# Side-chain substitutions in a minibinder against a DUF305 family protein

A surface that mixes hydrocarbon with amides and charged groups poses a chemical problem: a binder must cover the nonpolar parts without stripping water from polar groups it cannot pair with. The largely helical site considered here, on a DUF305 family protein from Oxalobacteraceae, is such a surface.

Target sequence: MHHGMAASPAATKPAPAPAPFVASSDRSFARLMDDAMAAMDAGMQAAPMNGDPGHDFVTMMLPHHQGAIDMAKAILLNNQDPELRNLALGIIAEQQNEINVMHAWLARHHDTKEKK

Starting minibinder, 65 residues: MSEFERSAKAVYKVLGEVAEELGVRTREEAREFYEEALRNAGKEELLIYIDEAIEEYMEYLEEQQ

The predicted pose of the binder on its target:
């Protein structure tokens, strides 16, 4: 359990649902990484699980991929190294496409009745 | 709209949000940014939509004022 909201002490904030990640050059890199982790953890904790490995893989990987994209945005805003820039841009484009594929897969298999 | 085109538009939308924060402002800069990102990701097949993506990005920037 790395960053589980269930493991946190009682929150002082009344609204436990975190805001979506916002990439901003006004935030420090450390804050952006914390925000990306929080959004990812919330999404993974909320991911629906029904015991079918294909379904459960997809619903968990969607927030995981979004977290990777958010972290890639964070490094793009805070570092000018050409290798890291190229890596981060590749992560964003590749993983967004994979998110699109996973959503399409889920839509088709959501519509096929739940035999499993 | 095809599922491939829909997926491509979603990718370009995310890339455009990053482009704006990085200070990309002109059509030439947007083209260079999109080409760099998609080639680095091995997604050159999405480049067929690049002209439309650039126009949508420029419209988005004008709306931000």
């Amino acid at each position: 359990m790395h960053h589980g909201m269930a493991a946190s002490p009682a929150a002082t904030k009344p609204a436990p649902a975190p805001a979506p990640f916002v990439a901003s050059s006004d935030r420090s890199f450390a804050r952006l990484m914390d925000d990306a982790m929080a959004a990812m953890d919330a999404g993974m904790q909320a991911a629906p699980m029904n015991g079918d490995p294909g379904h459960d893989f997809v619903t968990m990987m969607l927030p995981h991929h979004q977290g990777a994209i958010d972290m890639a945005k964070a490094i793009l805003l805070n570092n000018q190294d050409p290798e890291l820039r190229n890596l981060a841009l590749g992560i964003i484009a590749e993983q967004q496409n994979e998110i699109n594929v996973m959503h399409a897969w889920l839509a088709r298999h959501h519509d096929t009745k739940e035999k499993k | 709209m095809s599922e491939f085109e829909r997926s491509a538009k979603a990718v370009y939308k995310v890339l455009g949000e990053v482009a704006e924060e990085l200070g990309v402002r002109t059509r030439e800069e947007a083209r260079e940014f999109y080409e760099e990102a998609l080639r680095n990701a091995g997604k050159e097949e999405l480049l067929i939509y690049i002209d439309e993506a650039i126009e949508e990005y420029m419209e988005y920037l004008e709306e931000q004022q």

All structures were predicted, and every verdict on binding was computed from them rather than measured. Each variant was built from the running best and compared with it. Substitutions always refer to the binder.

Variant 1. What L15D and E21G together did to predicted binding was weaken it. Both lay in the binder's first helix, and neither the start nor the variant could be placed reliably on the target, so contacts offered no explanation. Aspartate and glycine generally suit helices poorly, and either may have contributed. The start remained the running best.

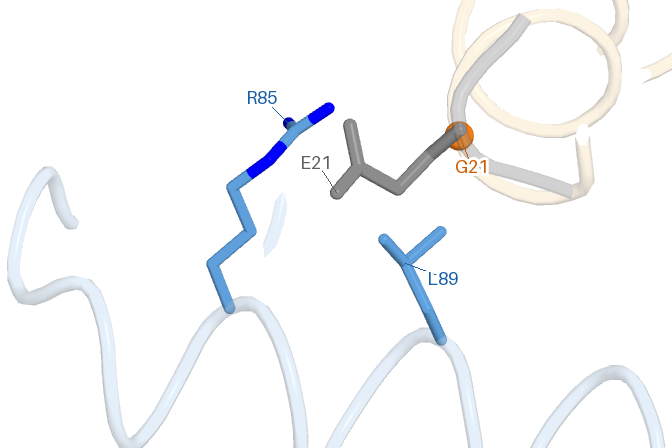
E21G near target R85 and L89, with the old binder laid onto the new pose; close-ups show the old side chain gray, the new one orange and target residues blue. Here and below, any dashes link polar atoms that lie close in one sampled model; the text counts only contacts that most of the models share.

Variant 2. The computed effect of S7F on binding, judged against the running best, was about neutral. Exchanging a small hydroxyl for an aromatic ring in the first helix left the binder's placement as uncertain as before, and serine was kept.

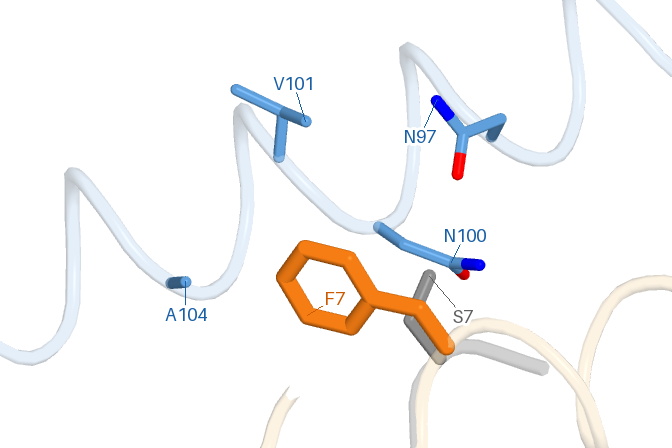
S7F with target N97, N100, V101 and A104.

Variant 3. With K43L present, the binder's hold on the target was predicted to tighten. The lysine design had no dependable binding geometry, whereas leucine at this loop position rested against target A93 and N97. Lysine is costly to remove from water, so an uncharged side chain probably made a better cover for the alanine's methyl group. K43L was carried forward.

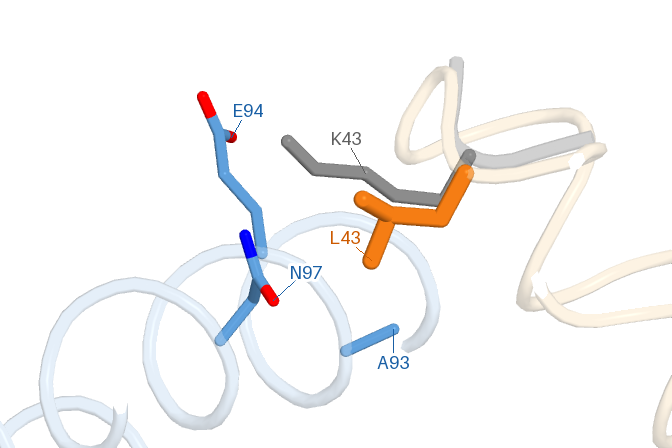
K43L with target A93, E94 and N97.

Variant 4. The V18E variant was modelled as a far weaker binder than the running best. Valine in the first helix had lain against target K73, and with glutamate the complex became uncertain. A nearby lysine can make an acid look attractive, but much of lysine is hydrocarbon, which may have been what valine was using. Valine stayed.

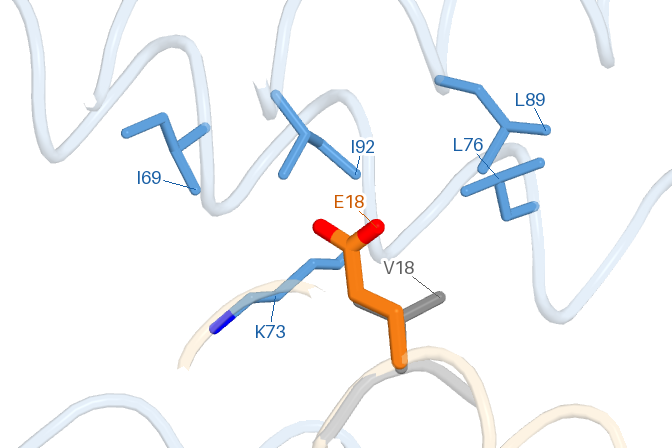
V18E laid onto the earlier design's pose, with target I69, K73, L76, L89 and I92.

Variant 5. What E17Y did to computed binding was weaken it greatly. The glutamate, also in the first helix, had only grazed target K73, yet the tyrosine variant had no reliable placement. Lost charge attraction or added bulk could have mattered, though so light a contact did not explain so large a loss. Glutamate was retained.

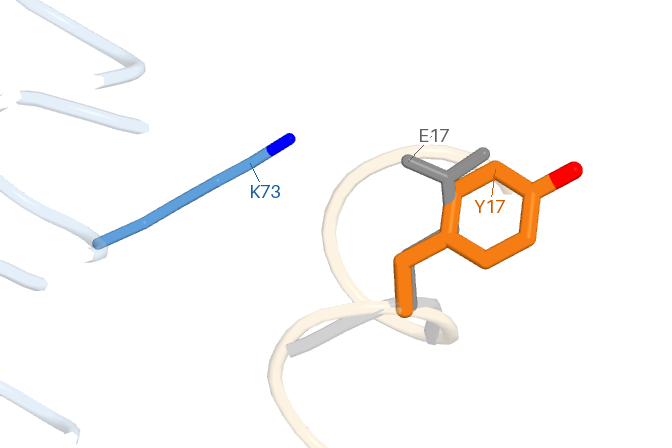
E17Y with target K73.

Variant 6. The effect of E21L on predicted binding was an improvement. This first-helix glutamate had contacted target A23 and L77 and hydrogen-bonded to the backbone of target S25, while leucine merely brushed A23 and L77. The lighter contact did not account for the gain, but holding a charge beside two nonpolar residues may have cost more than the hydrogen bond repaid. E21L joined the running best.

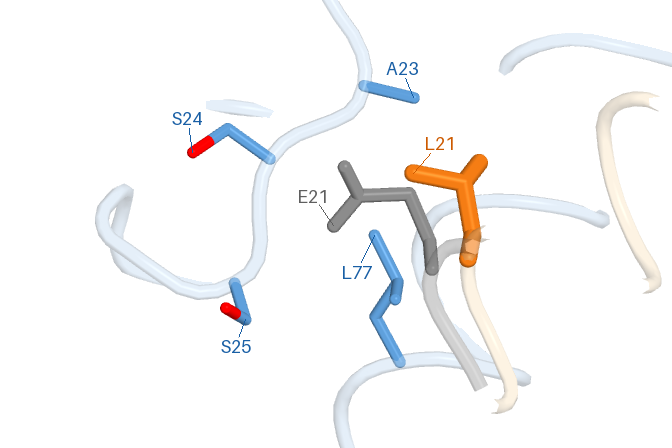
E21L with target A23, S24, S25 and L77.

Variant 7. With A10Y and N40K present, the binder's hold was predicted to loosen sharply. Binder A10, in the first helix, had lightly touched target Q96 and N100, and binder N40, in the second, had leaned on target N86. The variant could not be positioned with confidence. Either the large ring or the new charge might have been responsible, and both were dropped.

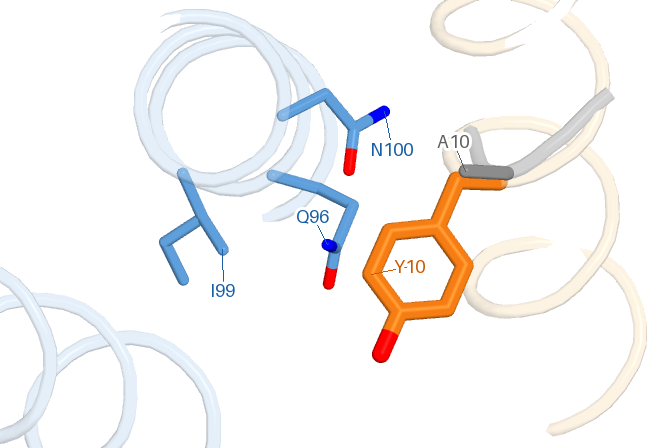
A10Y with target Q96, I99 and N100.

Variant 8. The F33Y variant was computed to bind far more weakly than the running best. Both rings sat against target L89 from the second helix, so the contacts did not reveal why. Tyrosine adds only a hydroxyl, which may have lacked room or a hydrogen-bonding partner. It was not adopted.

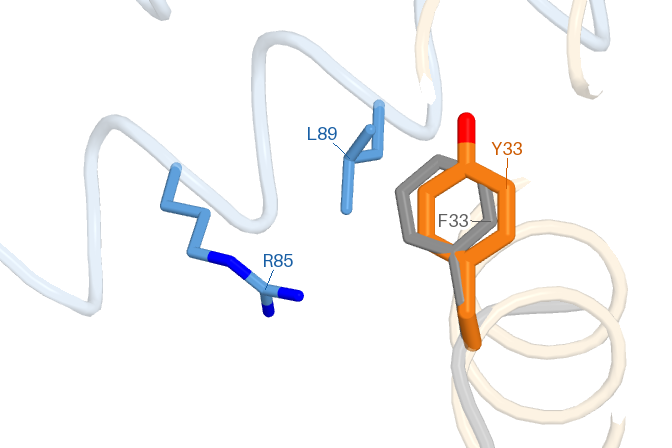
F33Y with target R85 and L89.

Variant 9. What L15F did to modelled binding was weaken it severely. Leucine had reached from the first helix to target A93, and phenylalanine left no trustworthy arrangement of the two proteins. Since both residues are hydrophobic, the likelier problem was the size and rigidity of the ring. Leucine stayed.

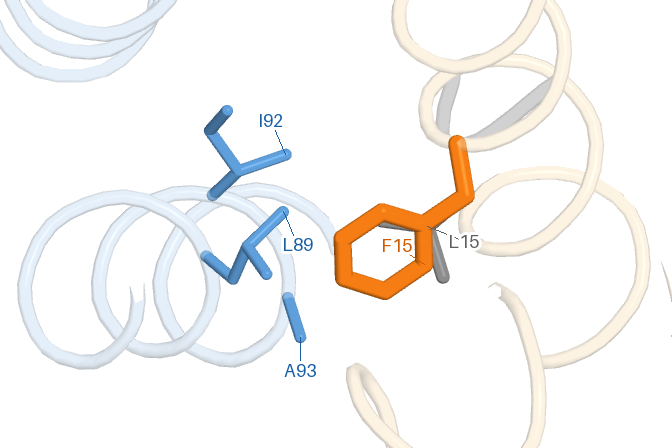
L15F with target L89, I92 and A93.

Variant 10. The joint effect of V11A and F33A on predicted binding was a large reduction. Binder V11, in the first helix, had nestled among target A93, Q96 and N97, while binder F33 had covered target L89. With both shortened, the binder had no well-defined position, plausibly because too much nonpolar contact was gone. The loss could not be divided between them, and neither was kept.

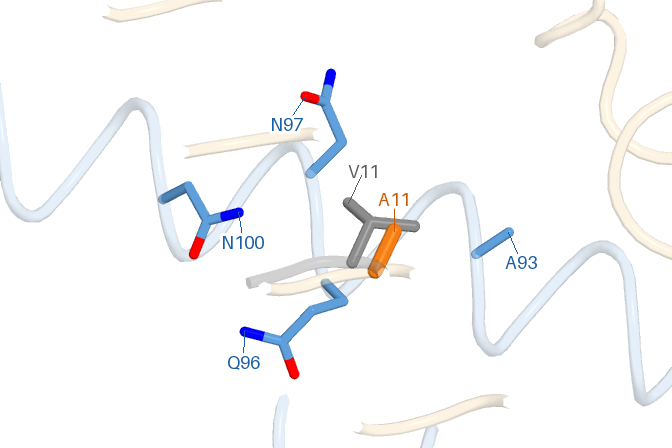
V11A with target A93, Q96, N97 and N100.

Variant 11. With L15V present, the binder's hold was expected to stay about the same. The shorter valine only just reached target A93, which leucine had met more fully. Position 15 thus seemed to tolerate a smaller aliphatic group much better than an aromatic one. The running best kept leucine.

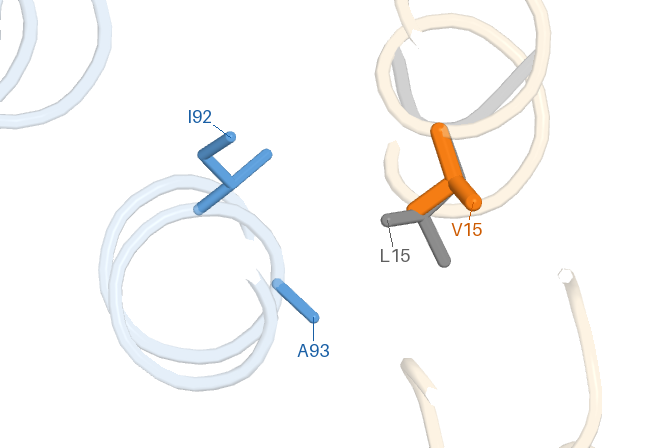
L15V with target I92 and A93.

Variant 12. The E17D variant was little different from the running best in predicted binding. Aspartate gave up glutamate's faint contact with target K73 and found no consistent partner. Set beside E17Y, this suggested that negative charge or modest size mattered more than direct contact. Glutamate remained.

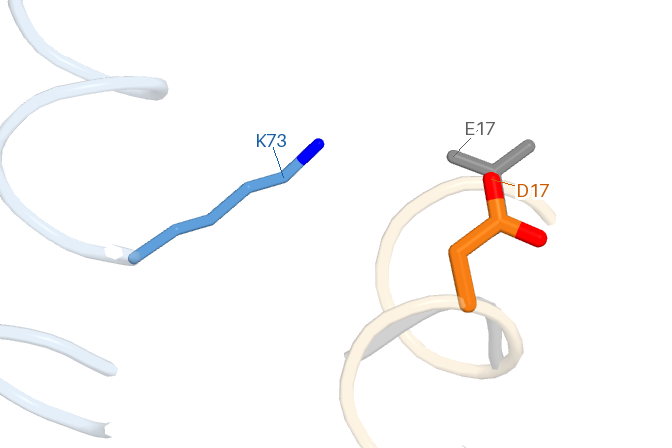
E17D with target K73.

Variant 13. What V18A did to computed binding was weaken it. Valine by now lay against target K73 and I92, whereas alanine only skimmed target L76 and I92. Together with V18E, this pointed to a position needing both nonpolar character and enough volume to fill the space. Valine was kept.

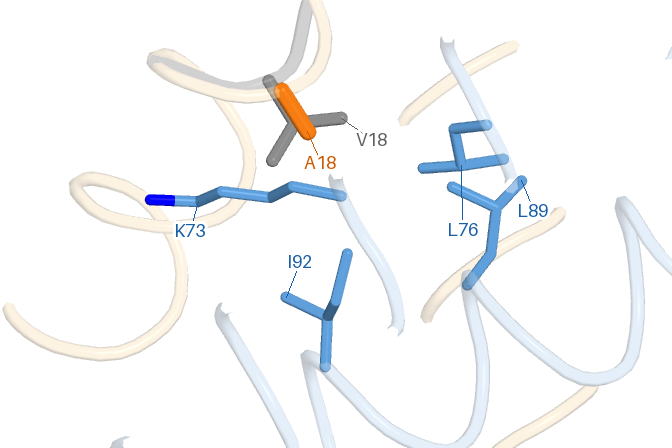
V18A with target K73, L76, L89 and I92.

Variant 14. The effect of A10E with A41S, judged against the running best, was an improvement in predicted binding. Glutamate settled against target N100, where alanine had made only glancing contact with Q96 and N100. In the second helix, serine met target G90, A93 and E94, just as alanine had. Glutamate's longer reach was one possible explanation, but neither substitution was tested alone. Both were carried forward.

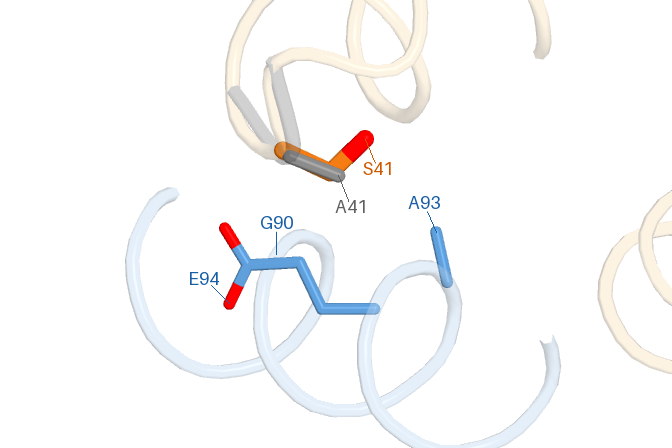
A41S with target G90, A93 and E94.

Variant 15. With F33L present, the modelled hold on the target tightened. Leucine preserved the contact with target L89, and binder A37 now met L89 too, although binder N40 lost a hydrogen bond to target N86. A smaller but still substantial hydrophobic group may have let the second helix sit more snugly. F33L entered the running best.

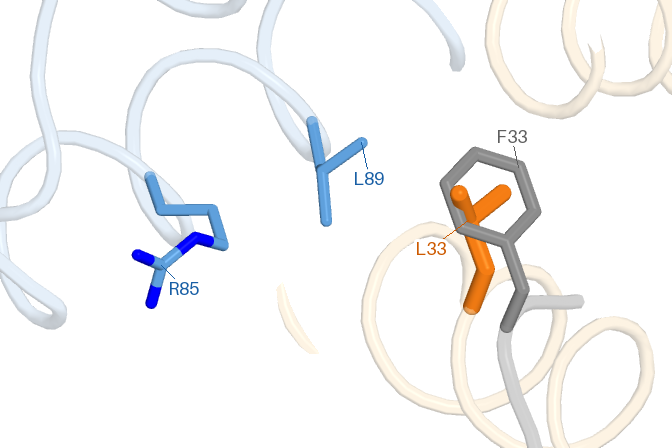
F33L with target R85 and L89.

Variant 16. The variant combining E36T and S41A was predicted to be a stronger binder than the running best. In the second helix, threonine pressed against target N86 and L89, which glutamate had scarcely reached. The restored alanine kept the contacts with target G90, A93 and E94, and binder E32 gained a salt bridge to target R85. Closer packing and the new ion pair may both have helped, though the two substitutions' contributions were not separated. Both were retained.

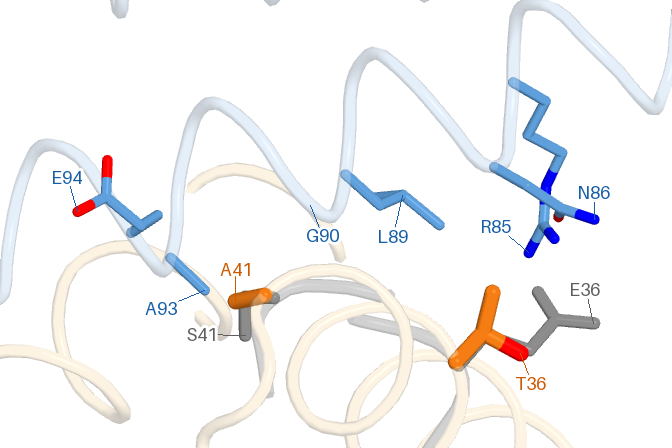
S41A and E36T with target R85, N86, L89, G90, A93 and E94.

Variant 17. What A37W and A41Q did to predicted binding was weaken it drastically. Binder A37 had faced target L89, and binder A41 had fitted against target G90, A93 and E94. After enlargement, no convincing complex emerged. Small residues let helices approach closely, so either replacement could have wedged the proteins apart. Both alanines stayed.

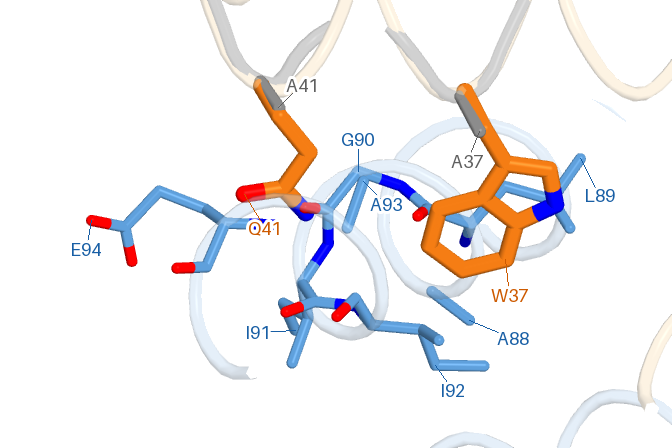
A37W and A41Q laid onto the earlier design's pose, with target residues A88 through E94.

Variant 18. The effect of A37R on computed binding was a steep reduction. Alanine's contact with target L89 gave way to an uncertain placement of the whole binder. A change at position 37 alone was therefore enough to do harm, probably through bulk, buried charge or both. This did not clear A41Q of a part in the previous result. Alanine was kept.

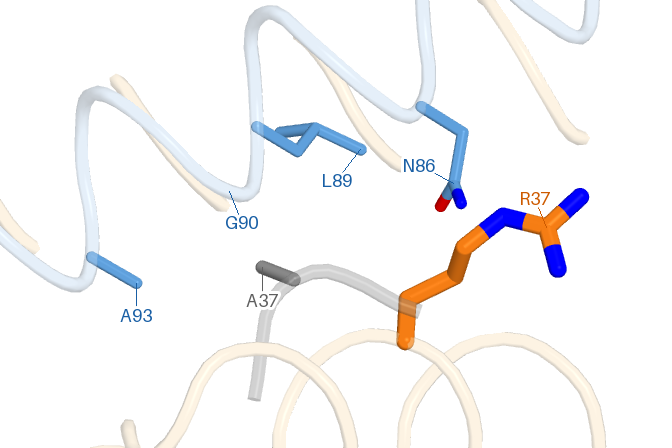
A37R with target N86, L89, G90 and A93.

Variant 19. With E10M present, the binder's predicted hold was essentially unchanged. Methionine lay against target N100 as glutamate had, although binder V14 lost contact with target I92. The position appeared to accept a flexible, unbranched side chain with or without a charge. Glutamate remained.

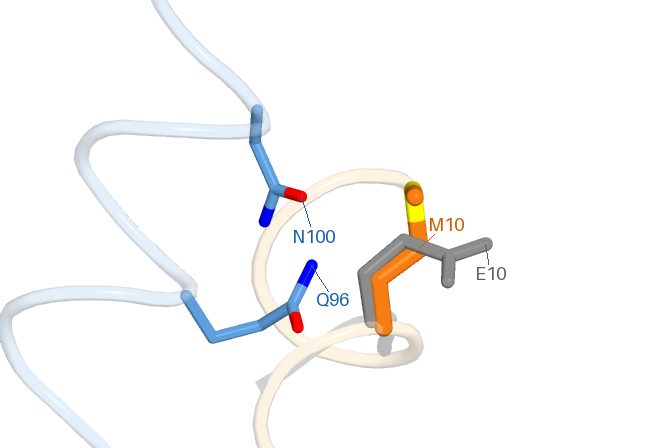
E10M with target Q96 and N100.

The best design overall was variant 16, which differed from the start by A10E, E21L, F33L, E36T and K43L. It was predicted to bind far better than the start, with a confidently modelled interface.

Final sequence: MSEFERSAKEVYKVLGEVAELLGVRTREEARELYETALRNAGLEELLIYIDEAIEEYMEYLEEQQ

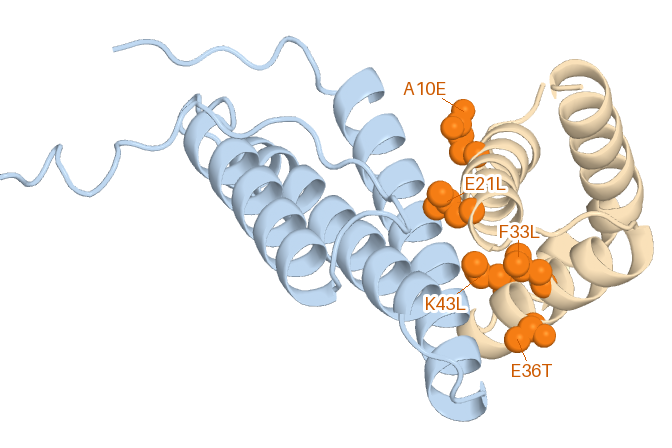
The final complex, with the target pale blue, the binder pale orange and side chains that differ from the start as orange spheres.

The predictions favored a binder that met this target with aliphatic side chains of moderate size. On the first helix, V11 and L15 covered target A93, V14 and V18 met target I92, and L21 and L22 reached target A23 and L76, respectively. On the second, L33, T36 and A37 gathered around target L89, with A41 over target G90. The loop's L43 added cover at target A93 and N97. Single substitutions supported leucine at binder positions 21, 33 and 43, valine at 18, leucine or valine at 15, and alanine at 37. Position 41 accommodated alanine or serine.

Polar residues completed the modelled interface. Binder E3, E17 and E32 formed salt bridges with target R108, K73 and R85, respectively. Binder S7 hydrogen-bonded to target N100, which binder E10 also contacted, and binder N40 rested on target N86. Of these, positions 3 and 32 were never varied.

The predictions argued against charge at binder positions 18, 21 and 43, phenylalanine at 15, tyrosine at 17 or 33, a large residue at 37, and trimming position 18, or 11 and 33 together, to alanine. Overall, they favored nonpolar side chains matched in size to the available space, with small residues where the helices appeared to pass closest.